# Nanobody variants against a clostridial carboxymuconolactone decarboxylase family protein

A lone tyrosine is the only aromatic residue in this largely helical site, where it sits among charged, polar and aliphatic side chains. The target is a carboxymuconolactone decarboxylase family protein from Clostridia, and the binder is a nanobody (VHH). Every structure and outcome here comes from prediction, and none has been measured.

Target sequence: MQEVAERDREFYEAVAKVMELANAPGALDAKTKTLISLALDACLGSERGVMVLANRARELGATDQEINEVLRLVYSVSGSRPLIMGNIAFPKKG

Starting nanobody: DVQLVESGGGSVQAGGSLRLSCAASGRTGSILTVAWFRQAPGKEREFVVAIRRFLKTTSYADSVKGRFTISVDNAKDTVYLQMNSLKPEDTAVYYCAALAMDDYSGALEDYWGLGTQVTVSS

Predicted starting complex, target first:
């Protein structure tokens, strides 16, 4: 973000406000937000993010079972997209 | 990473004023919220005030409302705490803390300064 702030200040400031809103305290508690972010990092392939967020989730009371359930959802969503996109490799009937 | 350096602490008589500064360096573009905490000897660290740098929304502990004012200078990556009408109970080490988002993981991480002493004598 520092480089974005330096080369495109106007856009950076708009994005920073969006990030502040997204991370504000609200209806979702810290554990829930952390587990959602863990799922997003797993989808994006961030090894460090998954490790850091899993440890943080445990500090907030998440169990291994809850973390594993999150990962099941990650597969269900992210794994389905490429499988379904693959349908276009096969000609459609008539 | 993020480094925070506090300044402006010192000794003052009750009823006096002090202005603390927290200068950030490093990945300052990732900092979303800056806060002040304080810790008196033998007590737990307690929240004083926070500011969101860009939305400018603030949150104050009840014990300091009306006496303390937080502000930010985003061009200097510096946050200020104006402390007026100081009481002996305000004596503590004051810590600056920043909540920053890691660019790669999206994890929210806390960074802390080393603190600055504020002493209010009666």
């Amino acid at each position: 973000m520092q480089e974005v702030a330096e080369r495109d200040r106007e856009f950076y400031e708009a994005v920073a406000k969006v990030m502040e809103l997204a991370n504000a305290p609200g209806a979702l508690d810290a554990k829930t937000k952390t587990l959602i972010s863990l799922a997003l990092d797993a989808c994006l392939g961030s090894e460090r993010g998954v490790m850091v967020l899993a440890n943080r989730a445990r500090e907030l009371g998440a169990t291994d079972q809850e973390i594993n359930e999150v990962l099941r959802l990650v597969y269900s969503v992210s794994g389905s997209r490429p499988l379904i996109m693959g349908n276009i490799a096969f000609p459609k009937k008539g | 990473d993020v480094q925070l350096v506090e300044s402006g602490g010192g000794s003052v008589q009750a009823g006096g004023s002090l202005r603390l500064s927290c200068a950030a360096s490093g990945r300052t573009g990732s900092i979303l919220t800056v806060a002040w905490f304080r810790q008196a000897p033998g007590k737990e660290r307690e929240f004083v005030v926070a500011i969101r740098r860009f939305l400018k929304t603030t949150s104050y502990a009840d014990s300091v409302k009306g006496r303390f004012t937080i502000s930010v200078d985003n061009a200097k990556d510096t946050v200020y705490l104006q402390m007026n009408s100081l009481k002996p109970e305000d004596t503590a080490v004051y810590y600056c803390a920043a909540l920053a988002m890691d660019d790669y993981s999206g994890a929210l991480e806390d960074y802390w300064g080393l603190g600055t002493q504020v002493t209010v004598s009666s």

Numbering runs sequentially along each chain and follows no antibody scheme. All mutations are in the binder, whose three binding loops are CDR1, CDR2 and CDR3. Each variant is made from and compared with the parent, the best design up to that point. The starting design cannot be placed reliably on the target.

## 1. Position 32

L to H at position 32, in CDR1, has a negative predicted effect. An aliphatic side chain becomes a more polar ring, but neither design docks with confidence, so no contact explains the result. L32 stays.

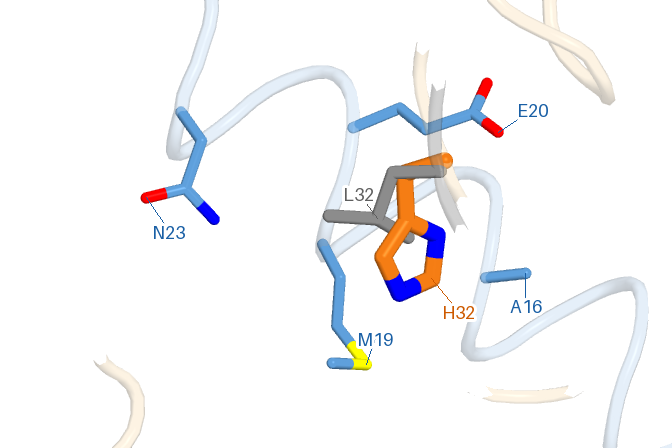
L to H at position 32, with the old side chain gray, the new one orange, and target A16, M19, E20 and N23 blue. These views use one predicted model apiece and draw its polar contacts as dashes; the description keeps to bonds found in a majority of the models.

## 2. Positions 29, 104 and 105

G to R at position 29, Y to H at position 104 and S to H at position 105 together score about level with the parent. These changes to CDR1 and CDR3 leave the binding mode unresolved, and none is kept.

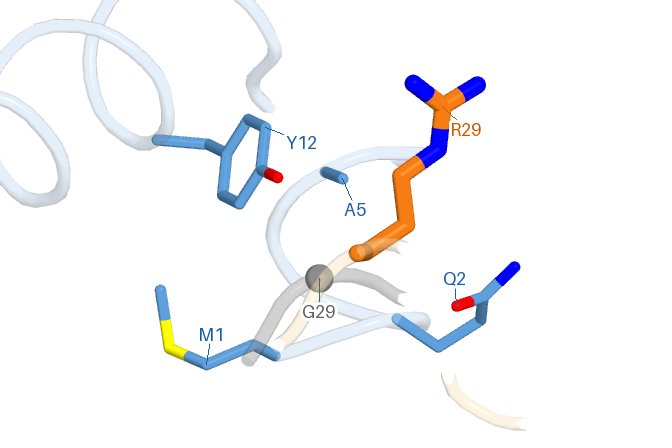
G to R at position 29, with target M1, Q2, A5 and Y12.

## 3. Position 26

With G to A at position 26, the modelled interface improves. The nanobody now takes a defined position, although A26, in CDR1, only grazes target Q2. Alanine allows fewer backbone conformations than glycine, so the benefit may come from loop shape. This variant becomes the parent.

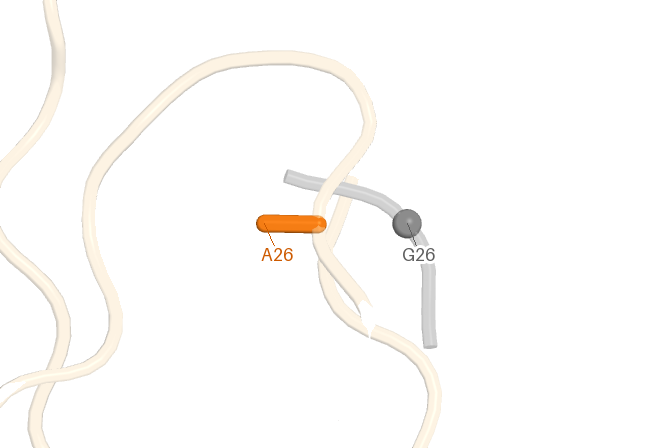
G to A at position 26, with no target residue near enough to draw.

## 4. Positions 26, 52 and 54

A to P at position 26, R to K at position 52 and F to Y at position 54 are jointly expected to reduce affinity. In CDR2, Y54 keeps the phenylalanine's contacts along the target helix from Y12 to E20, and K52 remains marginal. In CDR1, P26 has no lasting contact, and a hydrogen bond to target Y12 passes from binder S30 to the G29 backbone. That suggests a rearranged loop, but no single mutation can be blamed. The parent stands.

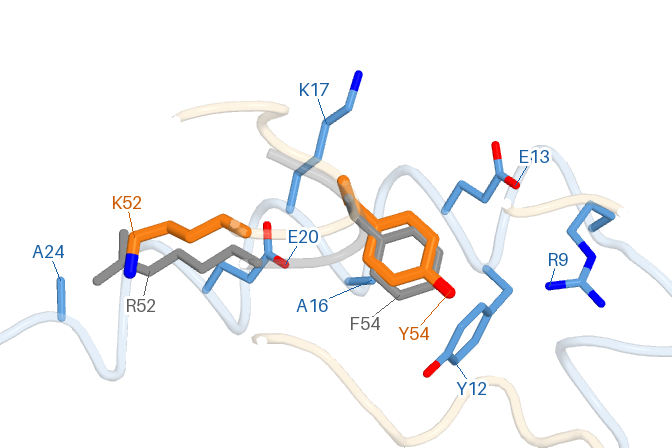
F to Y at position 54 and R to K at position 52, with target residues including Y12, E13, K17 and E20.

## 5. Position 103

Predicted affinity decreases with D to E at position 103. The CDR3 aspartate rests against target M1 and hydrogen-bonds to its backbone, whereas the glutamate variant has no dependable placement. Since the charge is unchanged, the extra methylene probably spoils the fit at the target's N-terminus. D103 is retained.

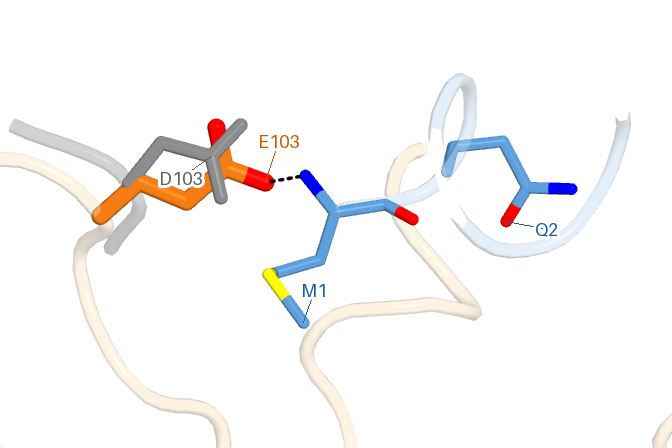
D to E at position 103, beside target M1 and Q2.

## 6. Positions 27, 30 and 52

R to N at position 27, S to V at position 30 and R to G at position 52 leave predicted affinity essentially unchanged. Binder V30 trades the serine's hydrogen bond to target Y12 for packing against M1, Y12 and M19, while binder positions 27 and 52 stay peripheral. Binder A107 gains target L53, but binder F54 loses packing against target E13 and E20. Gains and losses may cancel, and the parent stays.

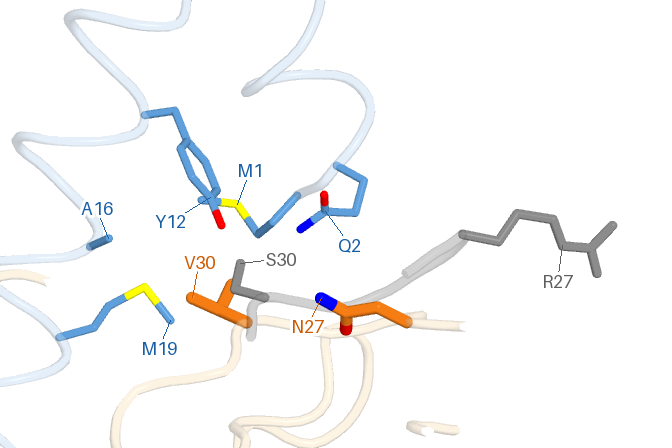
S to V at position 30 and R to N at position 27, with target M1, Q2, Y12, A16 and M19.

## 7. Positions 54, 104 and 105

The variant with F to G at position 54, Y to E at position 104 and S to R at position 105 scores far below the parent. It no longer docks convincingly and is dropped. Glycine removes the ring that covers the target helix around A16, and arginine adds bulk where serine lies against target G49, near positively charged R48. Either could contribute, as could replacing binder Y104, which has a backbone hydrogen bond with target S46.

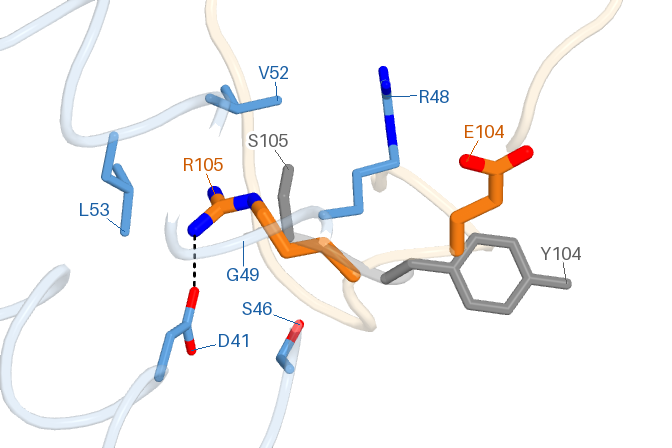
S to R at position 105 and Y to E at position 104, with target residues including S46, R48 and G49.

## 8. Position 29

G to L at position 29 is expected to enhance affinity. Where glycine only skims target M1 and Q2, leucine lies against Q2, A5 and R9, with backbone hydrogen bonds to Q2 and Y12. Other contacts shift, and binder S30 loses its bond to target Y12. The likely gain is burial of the target's alanine and the aliphatic stems of its polar neighbours. L29 is carried forward.

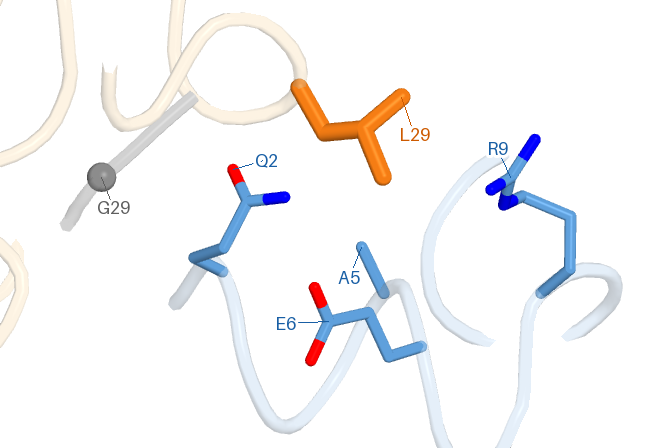
G to L at position 29, with the old binder laid onto the new pose beside target Q2, A5, E6 and R9.

## 9. Positions 52, 54 and 108

For R to G at position 52, F to R at position 54 and L to V at position 108, the predicted effect is positive. Binder R54 forms a salt bridge with target E13, packs along A16 and K17, and keeps the backbone hydrogen bond to E20. Arginine plausibly suits this helix by offering both a long stem and a positive tip.

Binder G52 nearly releases target E20, and V108 exchanges target M19 for R56 while keeping N23. Binder L32 gains target M19 and binder M101 gains A16, although L29 loses target Q2 and A5. The three mutations share the credit and all enter the parent.

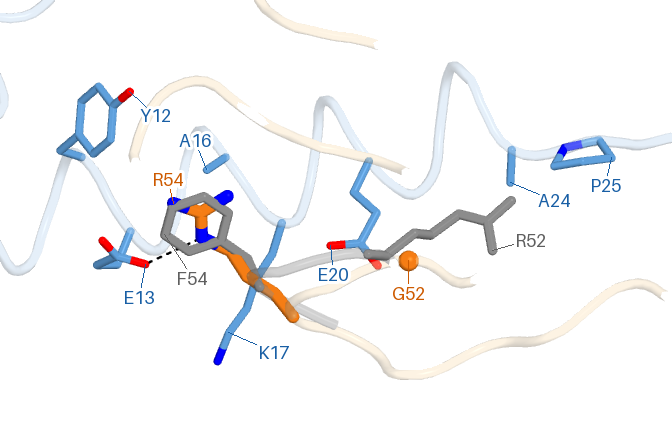
F to R at position 54 and R to G at position 52, with target residues including E13, A16, K17 and E20.

## 10. Positions 26, 104 and 109

After A to G at position 26, Y to E at position 104 and E to M at position 109, the modelled interface deteriorates sharply. Yet binder E104 gains a salt bridge with target R48, M109 still meets target V52, and position 26 has no stable contact either way. Binder D102 loses target V52, which hardly explains so large a drop. Renewed flexibility at G26 is one possible cause. The variant is discarded.

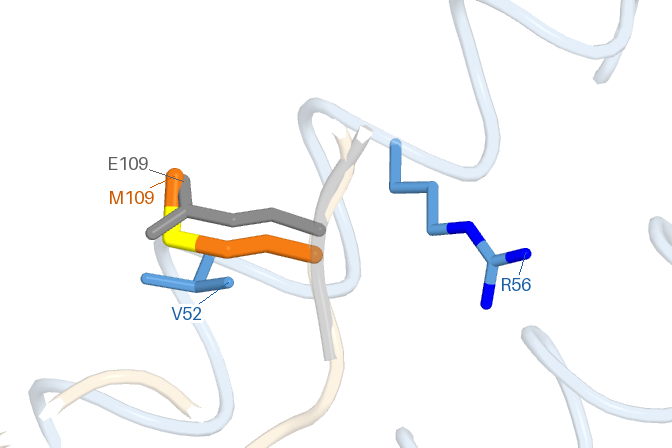
E to M at position 109, with target V52 and R56.

## 11. Positions 54, 55 and 107

R to N at position 54, L to Q at position 55 and A to S at position 107 have a strongly negative predicted effect. No reliable pose remains. In the parent, R54 pairs with target E13, L55 covers target K17, E20 and L21, and A107 sits against target V52 and L53. Removing the charge while making two nonpolar contacts polar probably weakens both CDR2 and CDR3, though the contributions cannot be separated. None is kept.

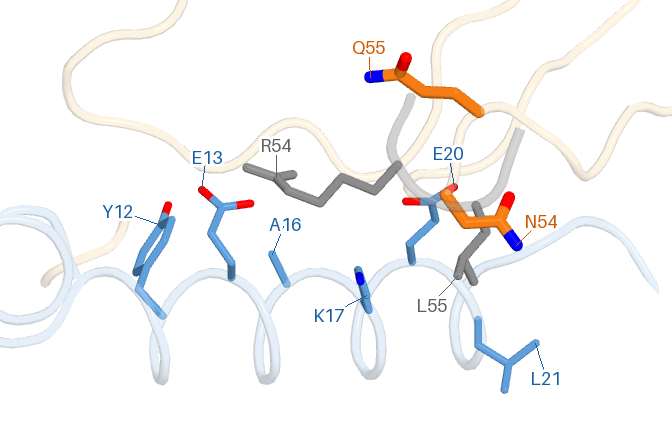
R to N at position 54 and L to Q at position 55, laid onto the parent's pose near target E13, K17, E20 and L21.

## 12. Positions 27, 99 and 109

Predicted affinity increases with R to N at position 27, L to V at position 99 and E to M at position 109. Binder N27 hydrogen-bonds to target Q2, where arginine has no consistent partner. Binder V99 gives up packing against target N23, and binder D102 loses target V52. Binder M109 keeps that valine and may be a better nonpolar match for it than glutamate.

N27 also appears in the neutral variant 6 and M109 in the much poorer variant 10, so neither guarantees a gain. All three mutations are carried forward.

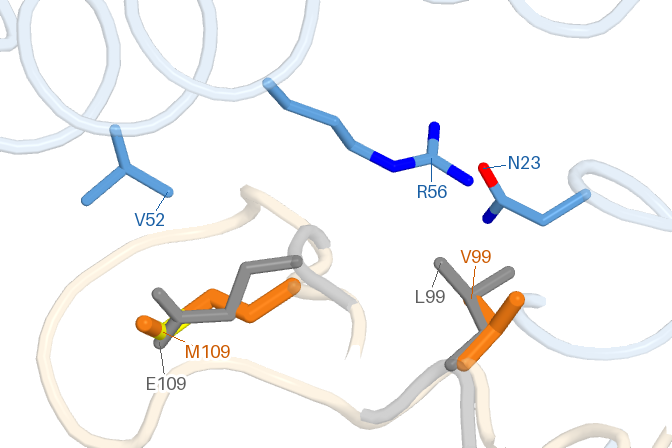
E to M at position 109 and L to V at position 99, with target N23, V52 and R56.

## 13. Position 53

R to A at position 53 scores below the parent. The CDR2 arginine only brushes target E20, and alanine gains a backbone hydrogen bond to it, so direct contacts do not account for the decline. Longer-range attraction to the glutamate may matter. Binder R53 stays.

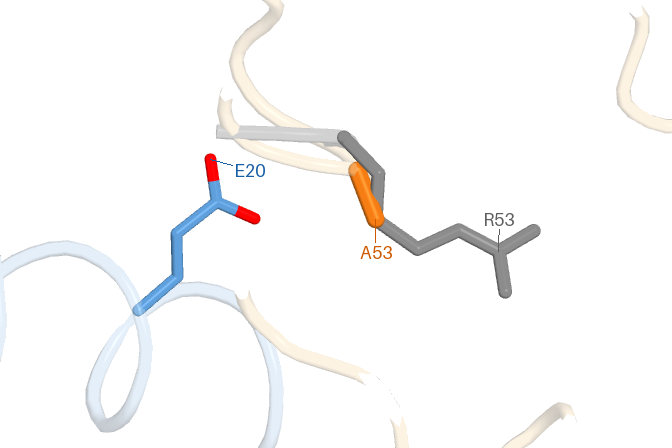
R to A at position 53, beside target E20.

## 14. Position 101

M to Y at position 101 is expected to reduce affinity substantially. The CDR3 methionine nestles among target Y12, A16 and M19, whereas tyrosine keeps only M19 of these and reaches M1. Despite new contacts from binder D103 and S105, CDR1 loosens: N27, L29 and L32 lose interactions with target Q2, Y12 and A16, respectively. This patch seems to accommodate a flexible chain better than a rigid ring. M101 is retained.

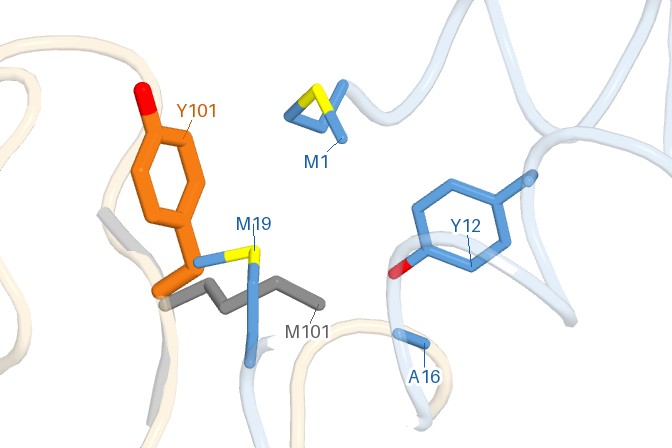
M to Y at position 101, with target M1, Y12, A16 and M19.

## 15. Position 104

The predicted effect of Y to G at position 104 is neutral. Packing against target R48 dwindles to a glancing contact, while binder D102 picks up target V52. The ring therefore appears dispensable in this background, though the parent keeps it.

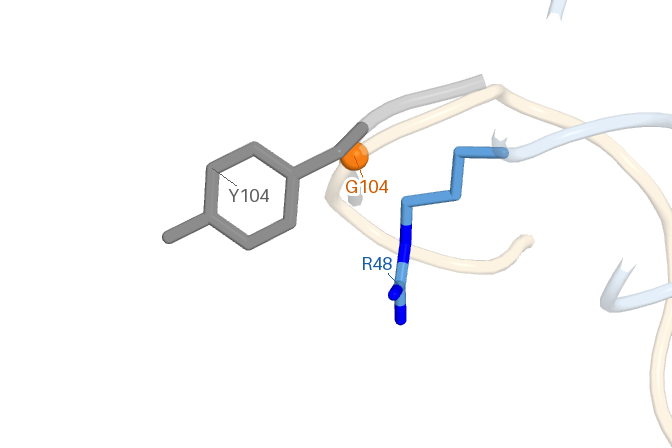
Y to G at position 104, beside target R48.

## 16. Position 54

With R to Y at position 54, predicted affinity decreases steeply. Tyrosine retains target A16 and the backbone hydrogen bond to E20, but loses the E13 salt bridge and K17 packing. Binder N27 also loses its bond to target Q2. This single mutation isolates the value of R54, probably owed largely to its charge, and the arginine stays.

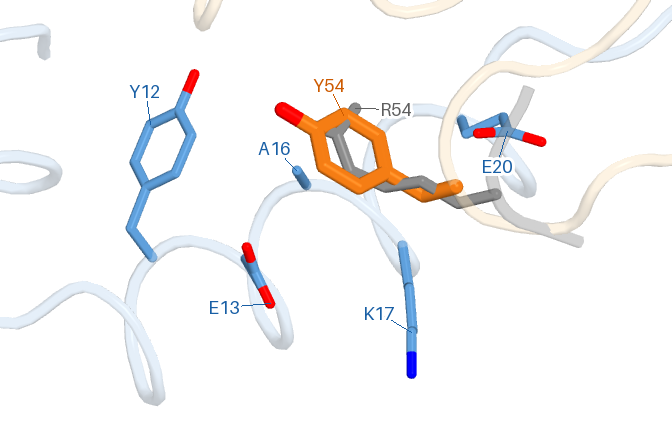
R to Y at position 54, with target Y12, E13, A16, K17 and E20.

## 17. Positions 32, 53 and 104

The modelled interface deteriorates greatly with L to F at position 32, R to K at position 53 and Y to W at position 104. Binder W104 spreads over target R48, M51 and V52, and binder K53 gains a backbone hydrogen bond to target E20. However, binder F32 loses target A16, M101 loses target Y12 and A16, and N27 loses its bond to target Q2. The added bulk may disturb central packing that the new contacts cannot replace, though no mutation is isolated. The parent is unchanged.

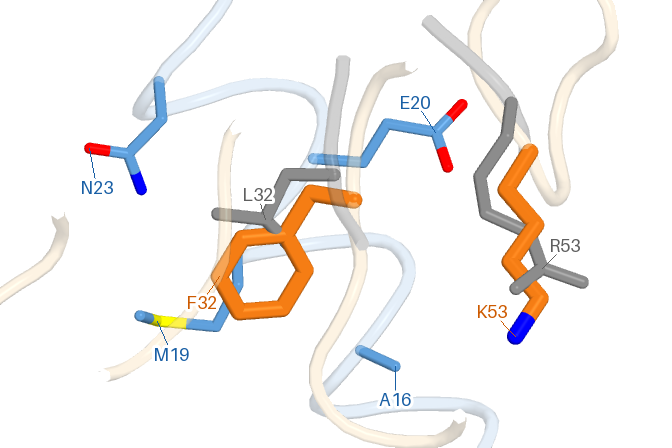
L to F at position 32 and R to K at position 53, with target A16, M19, E20 and N23.

## 18. Positions 29, 103 and 105

Combining L to G at position 29, D to S at position 103 and S to G at position 105 gives a variant that scores far below the parent. Binder G29 scarcely reaches target Y12, S103 loses the hydrogen bonds to target M1 and Q2, and G105 leaves target R48. The nanobody shifts, and binder D102 loses its salt bridge with R48. Trimming both loops at once probably removes too much support, and the variant is set aside.

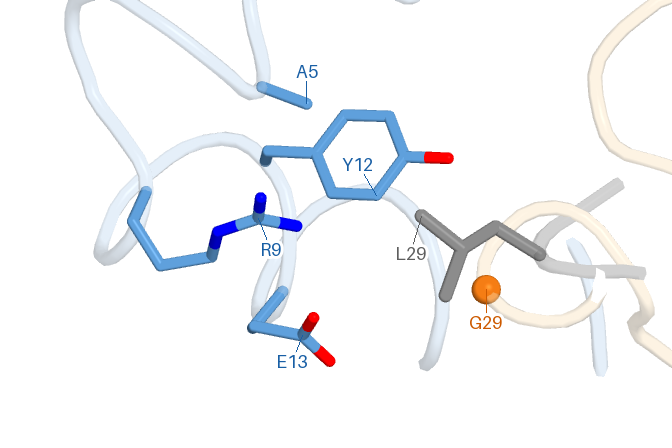
L to G at position 29, with target A5, R9, Y12 and E13.

## 19. Positions 59, 103 and 110

S to F at position 59, D to G at position 103 and D to V at position 110 have a negative predicted effect. Binder F59 adds target A24 to its contact with P25, but binder G103 keeps only the backbone-to-backbone bond with target M1. Binder V110 no longer puts a negative charge near target E59, yet it forfeits the salt bridge with target R56. Binder L29 and V108 also lose some packing. Losing both aspartates plausibly outweighs the gains, and the parent stands.

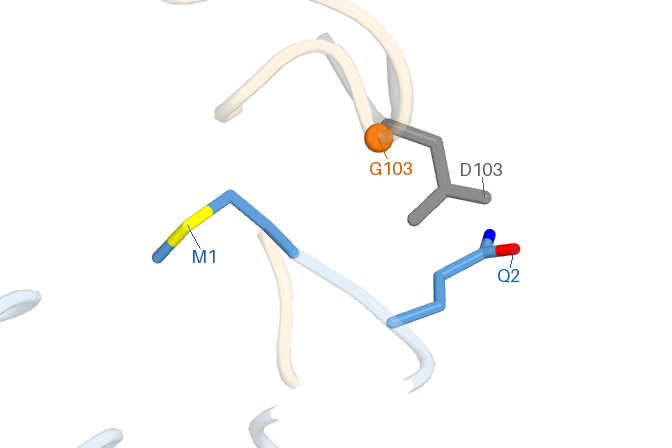
D to G at position 103, with target M1 and Q2.

## The best design

Variant 12 is the overall best and scores far above the starting nanobody, with a moderately confident predicted interface. It carries A26, N27, L29, G52, R54, V99, V108 and M109, accumulated through variants 3, 8, 9 and 12.

Final sequence: DVQLVESGGGSVQAGGSLRLSCAASANTLSILTVAWFRQAPGKEREFVVAIGRRLKTTSYADSVKGRFTISVDNAKDTVYLQMNSLKPEDTAVYYCAAVAMDDYSGAVMDYWGLGTQVTVSS

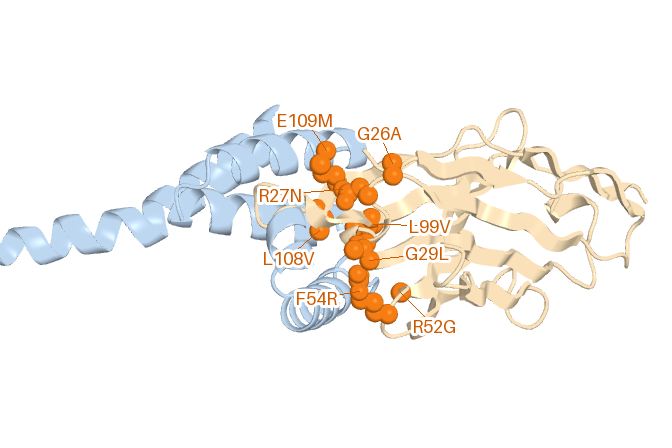
The whole final complex, with the target pale blue, the binder pale orange and side chains that differ from the start as orange spheres.

## What this target wants from a binder

The predictions favor aliphatic packing around target Y12, A16 and M19, bordered by matched polar groups. Single mutations give the clearest support for four binder contacts: arginine at 54 opposite target E13, flexible methionine at 101 on the central patch, leucine at 29 against target R9 and Y12, and short aspartate at 103 at the target's N-terminus. Binder A26 and R53 are also favored despite little direct contact.

With less direct evidence, the models favor binder leucines at 32 and 55 along the same helix, and nonpolar A107 and M109 over target V52. Binder D102 and D110 pair with target R48 and R56, and binder N27 offers an amide to target Q2. The ring at binder position 104 appears optional.

The predictions argue against tyrosine at binder position 54 or 101, a longer acid at 103, and combinations that strip or enlarge the central side chains. An extra salt bridge or broader packing at the edge does not by itself raise predicted affinity, so each new contact needs weighing against what the other loops lose.